Designing an antibody Fv against ThiS

The target is the sulfur carrier protein ThiS from Alphaproteobacteria: MTQNKIQVFINGKKKTFDKQNNLQTLLKDLKISNNGIAIEINCSVIPKSQYKNTFLQNNDKIEIVQFIGGG

The starting antibody, numbered sequentially along each chain, is: VH: EVQLVESGGGLIQPGGSLRLSCAASGFTFSNSWLSWVRQAPGKGLEWVSVIRTDGNVGYADSVKGRFTISRDNSKNTLYLQMSSLRAEDTAVYYCARSEGMTVEYWGQGTMVTVSS VL: DIQMTQSPFTLSASVGDRVTITCRASQSVLYALNWYQQKPGKAPKLLIYAADKLDSGVPSRFSGSESGTDFTLTISSLQPEDFATYYCQQLFNPRRTFGQGTKVEIK

Folding the sequences together gives this model.
């Protein structure tokens, strides 16, 4: 049973995710370090301090980018 | 319908200054990442500058220190202030908008010619 | 910056041919890869976003794929209107670099 499974968009790519997991788990699943990135969900910036307290909903648009300063 | 209309191009002498504008409509301007992209005659596309929703900016090395990107969310307008212009800055300058970071829409461009 | 290496630079093909254009990123771009078509005197037009998703109104003969840092734009059966220059662009780093372009010429 996949009752907790939702669809989210990561940089436009549709992915299945368990809604009981937080944004930090998403980053681990994608093998992405917290360092050197910025995240927006539905056009709202999510501060790094909130990654563990942030949960996703069906059809959330998650945009993950590198910092400009490192560029 | 998304619209991006560039203006402010023209003929300018080397060393001169010029300000480009991009009037935007059909989307929530304050939520968008906005870019300037240029294309020299007969050449490929070159990213010039970006401004993020939080106001952070980035520049290509070729324009850093000479160009300044800015936005006015109350007027739905993106700007590119260009100074110390060189012949190699001659190009069509496009305004571009992302719906999120993965979708890009373009204006029709404004021509900047830097020549004696 | 993330370098985008596009190949070939020019390509000659006949109507009906399968055309493949490749783009290699110097590092992972986490799906943030667009393909554009540009005809002479016109602004670029978005074809593909998120590496493999077709923009609205783009004919189904266009497709995108990714394998690691290698990205491919495919035209399954080239049409006369597909004569154009094609660019990839990464959007993962805000310094949104382009590939050098591929000019598709009709034999």
């Amino acid at each position: 049973m996949t009752q907790n499974k939702i669809q989210v968009f990561i940089n436009g790519k549709k992915k299945t995710f368990d809604k009981q997991n937080n944004l930090q788990t998403l980053l681990k699943d994608l093998k992405i370090s917290n360092n050197g990135i910025a995240i927006e969900i539905n056009c709202s910036v999510i501060p790094k301090s909130q990654y563990k307290n942030t949960f996703l909903q069906n059809n959330d648009k998650i945009e993950i980018v590198q910092f400009i300063g490192g560029g | 319908e998304v619209q991006l209309v560039e203006s402010g191009g023209g003929l300018i002498q080397p060393g001169g200054s010029l300000r480009l504008s991009c009037a935007a409509s059909g989307f929530t301007f304050s939520n968008s990442w906005l870019s300037w992209v240029r294309q020299a005659p007969g050449k490929g596309l070159e990213w010039v500058s970006v401004i993020r929703t939080d106001g952070n900016v980035g520049y290509a090395d070729s324009v850093k220190g000479r160009f300044t990107i800015s936005r006015d969310n109350s007027k739905n307008t993106l700007y590119l202030q260009m100074s110390s212009l060189r012949a190699e800055d001659t190009a069509v300058y496009y305004c571009a908008r992302s719906e999120g970071m993965t979708v890009e829409y373009w204006g029709q461009g404004t021509m900047v010619t830097v020549s004696s | 910056d993330i370098q985008m290496t596009q190949s070939p630079f020019t390509l000659s093909a006949s109507v009906g041919d399968r055309v493949t254009i490749t783009c290699r990123a110097s590092q992972s771009v986490l799906y943030a890869l667009n393909w554009y078509q540009q005809k002479p005197g016109k602004a670029p037009k978005l074809l593909i976003y998120a590496a493999d998703k077709l923009d609205s109104g783009v004919p189904s003969r266009f497709s995108g794929s990714e394998s690691g840092t290698d990205f491919t734009l495919t035209i399954s059966s080239l049409q006369p209107e597909d004569f154009a220059t094609y660019y990839c662009q990464q959007l993962f780093n805000p310094r949104r670099t382009f590939g050098q372009g591929t000019k598709v010429e009709i034999k």

All structures and binding effects described here are computed predictions, not measurements.

Is the variant with heavy-chain W33I and V50N and light-chain Y31D predicted to lose affinity for the target? Yes, a great deal. Originally, W33 rests on target V65, V50 grazes I68, and Y31 lies against I10, K13 and K15, hydrogen-bonding to K15. The variant cannot be placed reliably, perhaps because two broad aromatic surfaces are gone. The starting design remains the reference, the best so far.

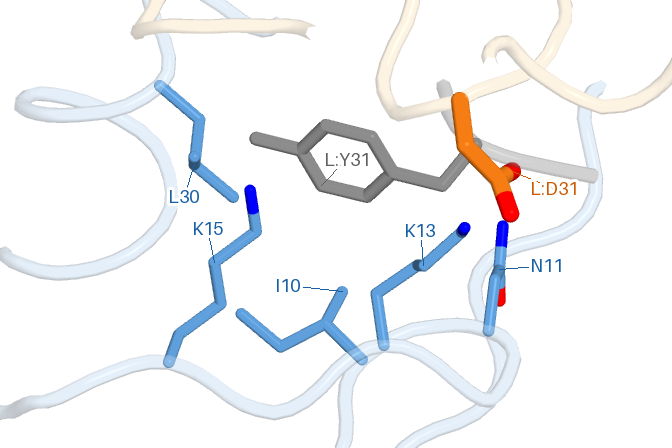
Light-chain Y31D near target I10, K13 and K15, with the old side chain gray, the new one orange and target residues blue. Throughout, dashed lines are the polar contacts of just the one model drawn; the discussion ignores those that don't recur across predictions.

Would heavy-chain V57I with light-chain L30I and F92E be predicted to bind less well than the reference? Yes, predicted binding is much weaker, with no dependable pose. In the reference, V57 only brushes target I68, but L30 nestles against I10, I32 and I64, and F92 covers I64, V65 and Q66. Putting a charge on that largely nonpolar surface is plausibly costly.

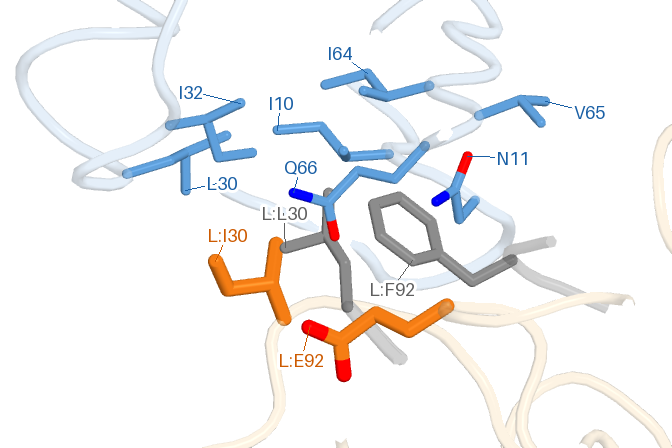
Light-chain L30I and F92E near target I10, I32, I64, V65 and Q66.

Heavy-chain V50L with light-chain A32V and F92L: keep or toss? Toss; predicted binding worsens sharply, and no convincing complex emerges. V50 and A32, which skim target I68 and N11 respectively, both grow, while position 92 loses its ring. Crowding or lost packing could be responsible.

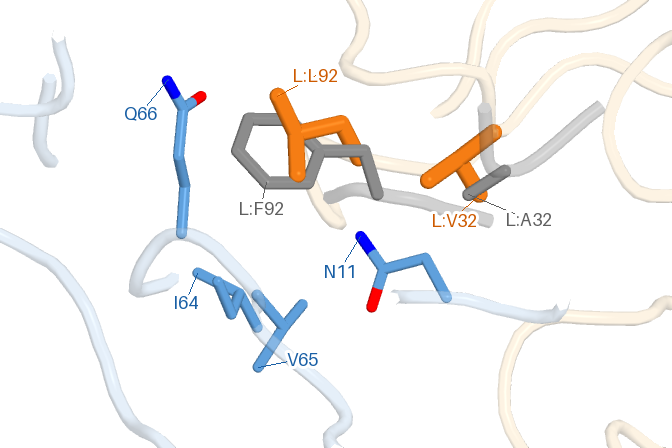
Light-chain F92L and A32V near target N11, I64, V65 and Q66.

Do heavy-chain G58W and E99D with light-chain F92G cost predicted affinity? Yes, modelled affinity is lost. W58 reaches target F67, and D99 turns a glancing contact with K61 into a salt bridge. G92 keeps the backbone hydrogen bond to target Q66 but gives up all the ring's packing, which may outweigh those gains.

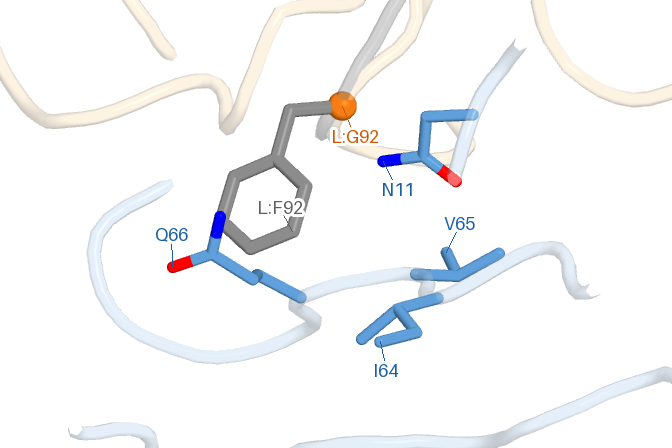
Light-chain F92G near target I64, V65 and Q66.

Would one expect light-chain Y31W, F92G and P94R to bind less well than the reference? Yes, far less well. The swaps enlarge the ring beside target K13, strip the one on I64 and V65, and replace a rigid proline against Q66 and I68. The pose becomes uncertain. Since F92G allowed a pose in the previous round, the other swaps probably contribute.

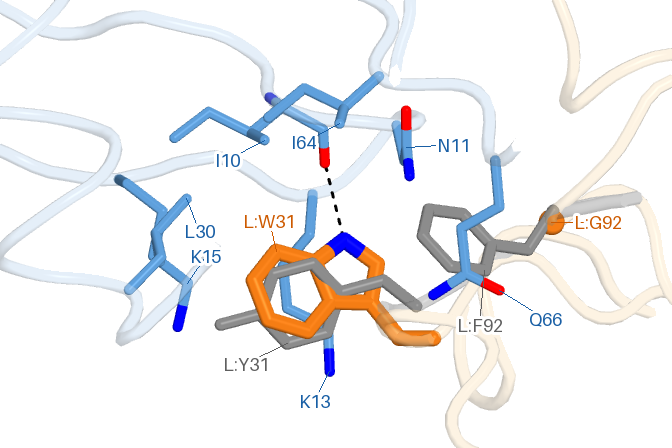
Light-chain Y31W and F92G near target I10, K13, K15, I64 and Q66.

Heavy-chain N56F with light-chain K53E and N93Q: keep or toss? Keep; predicted binding improves, and this becomes the reference. Where N56 merely brushed target I68, F56 meets the ring of F67. The longer Q93 preserves the hydrogen bond to target Q66 and adds packing on Q66 and I68, while E53 only edges up to G12. The added packing is a likely explanation, though no swap can be credited alone.

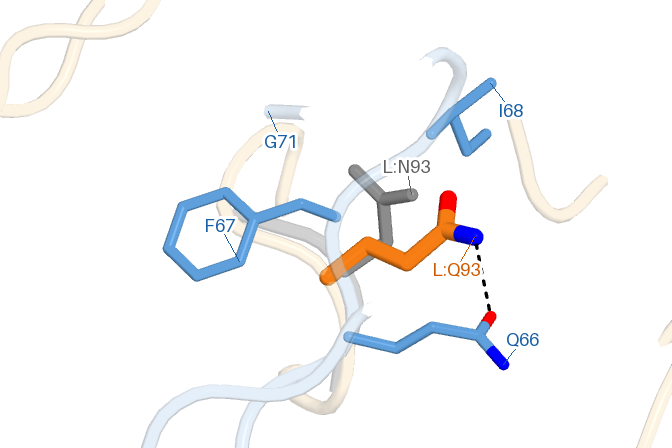
Light-chain N93Q near target Q66, F67 and I68.

Does the light-chain L30M, Y31F and D52E variant lose affinity in the model? Yes, it does. M30 retains the backbone hydrogen bond to target N11 and contact with I32, but loses target L30 and I64. F31 no longer reaches target K15, while E52 preserves the salt bridge to K13. Even conservative swaps seem to loosen this patch.

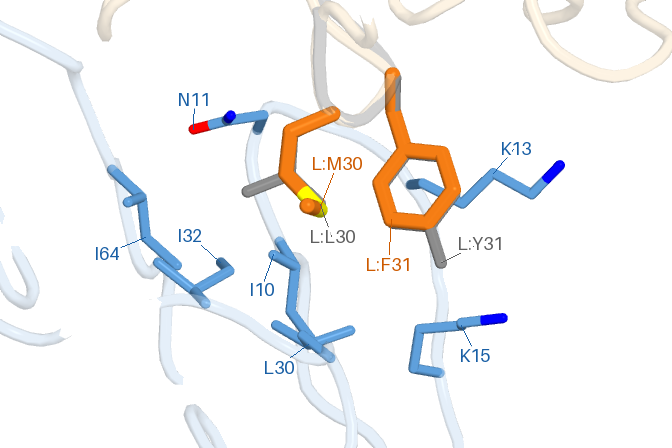
Light-chain Y31F and L30M near target I10, K13, K15, L30, I32 and I64.

Would poorer binding be expected from heavy-chain F56L with light-chain V29A and L91F? Yes, the prediction is far poorer. L56 still lies against target F67, A29 loses a faint touch on N11, and F91 gains one on V65. These small contact changes do not explain so large a drop.

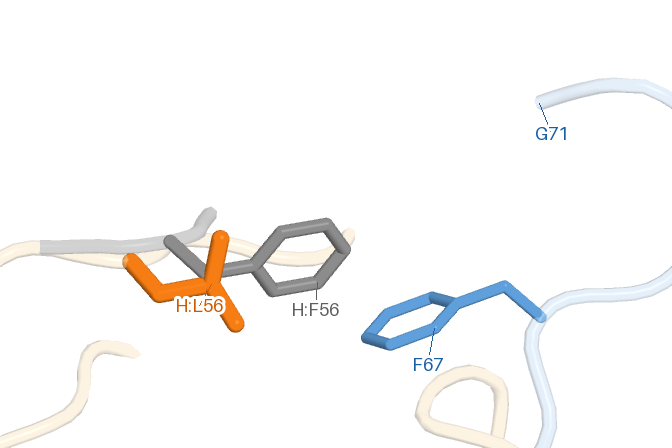
Heavy-chain F56L near target F67 and G71.

Heavy-chain G55D, S98K and G100P: keep or toss? Keep; binding is predicted to improve, making this the new reference. S98 had no lasting contact, whereas K98 forms a salt bridge with target E63. G100 only skimmed E63, whereas P100 sits against C43 and may stiffen the loop. Neighboring M101 picks up target F9 and K61, and position 55 stays clear of the target. Charge pairing and a firmer loop could both help.

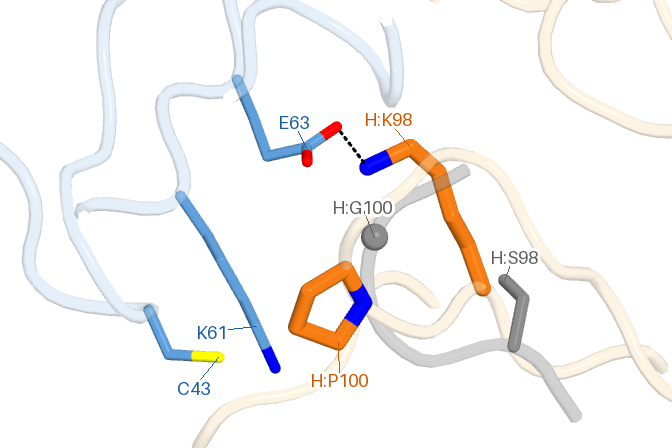
Heavy-chain G100P and S98K near target C43, K61 and E63.

Is affinity predicted to fall with heavy-chain F56V and light-chain Y31V and P94H? Yes, steeply. V56 scarcely reaches target F67, and V31 keeps K13 but loses I10. H94 trades the proline's contact with target V65 for I68 and a backbone hydrogen bond to Q66. Valine appears too short to stand in for the rings.

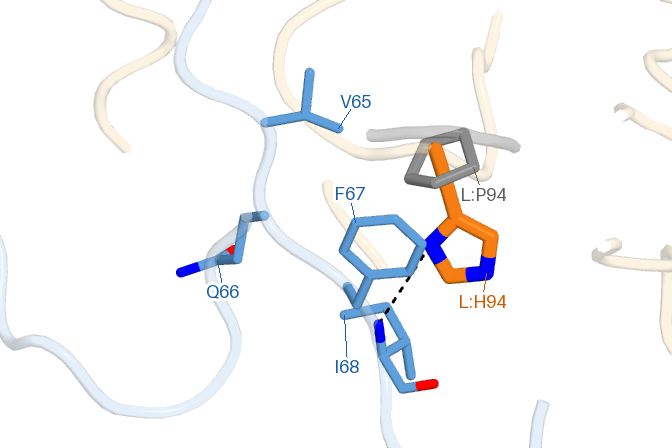
Light-chain P94H near target V65, Q66, F67 and I68.

Would one expect heavy-chain W33N and R52K with light-chain Q93N to bind less well? Yes, predicted binding is weaker. In the reference, W33 hydrogen-bonds to target E40 and covers V65, while R52 forms a salt bridge with E40 and a hydrogen bond to the C43 backbone. Their replacements make only glancing contacts, suggesting that positive charge alone is not enough at 52. N93 keeps its hydrogen bond to target Q66 but loses the packing.

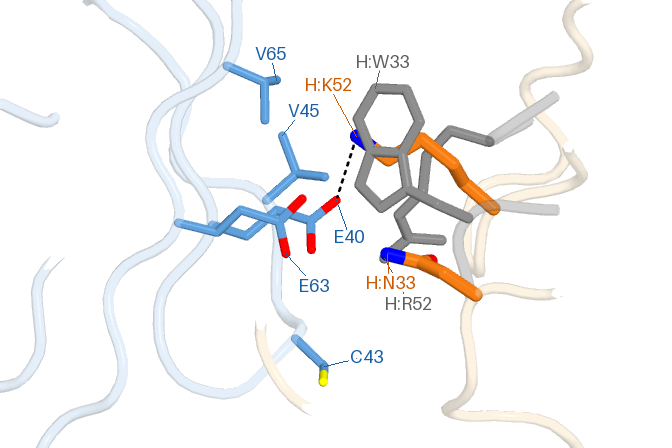
Heavy-chain R52K and W33N near target E40, C43, E63 and V65.

Heavy-chain D55G with light-chain F92V and Q93K: keep or toss? Toss; modelled binding is much worse. Position 55 still makes no lasting contact. V92 loses target I64 and V65, and K93 leans on Q66 without the glutamine's hydrogen bond. The salt bridge from heavy-chain R52 to target E40 also disappears, so the damage may spread beyond the swapped positions.

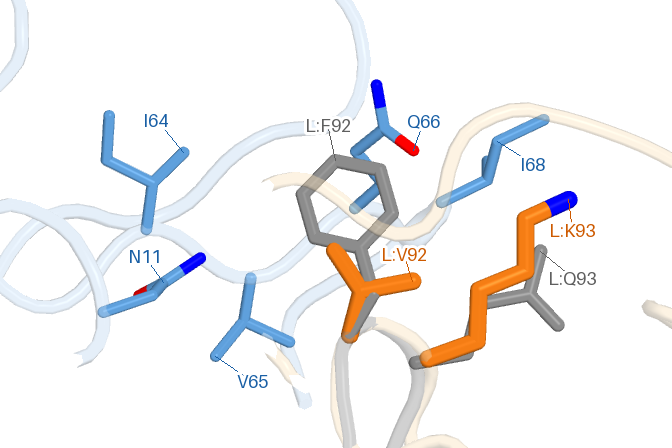
Light-chain F92V and Q93K near target I64, V65 and Q66.

Does the light-chain L30G, F92W and P94G variant lose predicted affinity? Yes, heavily, and its placement is unreliable. The glycines remove side chains that rested on target I10, L30, I32 and I64, and on V65 and F67, and may loosen both loops. A larger ring at 92 does not rescue the combination.

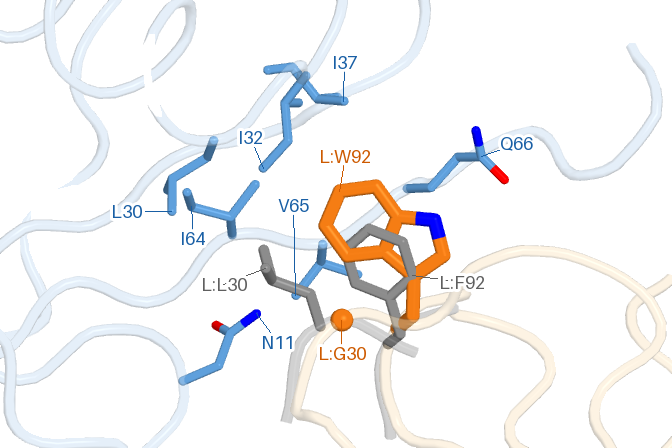
Light-chain F92W and L30G near target L30, I32, I64, V65 and Q66.

Would heavy-chain N31I with light-chain Y31W and A32L be expected to bind less well than the reference? Yes, computed binding is much weaker, without a credible pose. In the reference, N31 lies against target C43, Y31 against I10 and K13, and A32 against N11. Extra bulk at these already occupied spots may prevent a close fit.

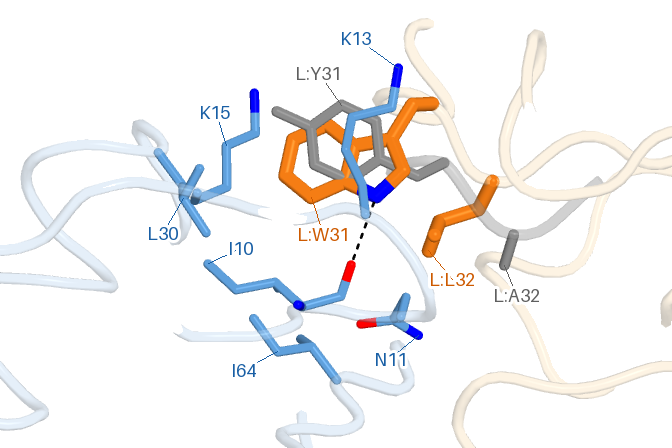
Light-chain Y31W and A32L near target I10, N11, K13 and K15.

Heavy-chain R52S and M101Y with light-chain F92L: keep or toss? Toss; computed binding worsens. Y101 retains the methionine's contacts with target F9, G12 and K61 and adds hydrogen bonds to K61 and, through its own backbone, E63. But S52 abandons target E40 and C43, and L92 loses I64 and V65, which probably outweighs any benefit.

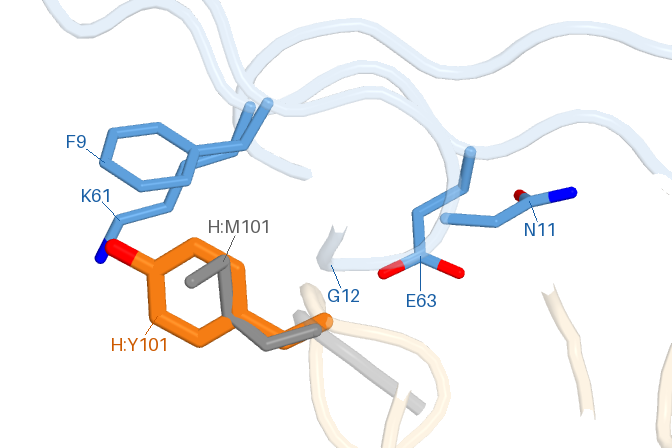
Heavy-chain M101Y near target F9, G12, K61 and E63.

The best design carries heavy-chain G55D, N56F, S98K and G100P and light-chain K53E and N93Q. It is predicted to bind far better than the start, with moderate confidence in the interface: VH: EVQLVESGGGLIQPGGSLRLSCAASGFTFSNSWLSWVRQAPGKGLEWVSVIRTDDFVGYADSVKGRFTISRDNSKNTLYLQMSSLRAEDTAVYYCARKEPMTVEYWGQGTMVTVSS VL: DIQMTQSPFTLSASVGDRVTITCRASQSVLYALNWYQQKPGKAPKLLIYAADELDSGVPSRFSGSESGTDFTLTISSLQPEDFATYYCQQLFQPRRTFGQGTKVEIK

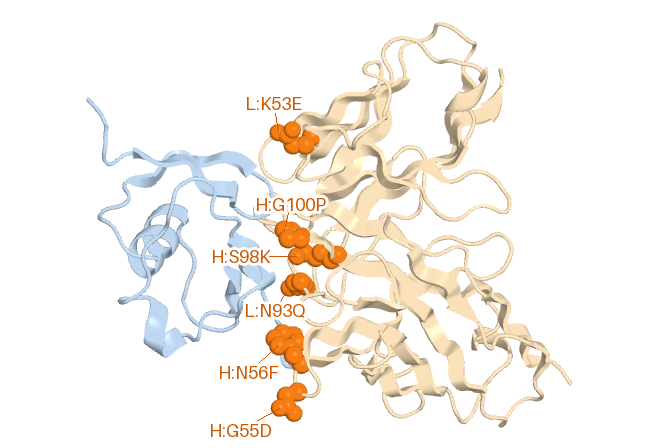
The final complex, with the target pale blue, the antibody pale orange and side chains that differ from the start as orange spheres.

Because swaps always came in groups, single-position preferences remain inferences. On the light chain, the predictions favor leucine at 30 for the nonpolar patch around target I10, I32 and I64, tyrosine at 31 against I10 and K13, a small residue at 32 by N11, and an acid at 52 facing K13. Along target I64 through F67, they favor phenylalanine at 92, glutamine at 93 and proline at 94.

On the heavy chain, they favor W33 and R52 around target E40, an aromatic ring at 56 against F67, lysine at 98 opposite E63, proline at 100 against C43, and a large side chain at 101 by F9 and K61. They disfavor shrinking the contacting aromatics, adding bulk at light-chain 31 and 32, and giving up nonpolar packing for new polar contacts. Every variant that replaces light-chain L30, Y31 or F92 is predicted to bind less well than its reference.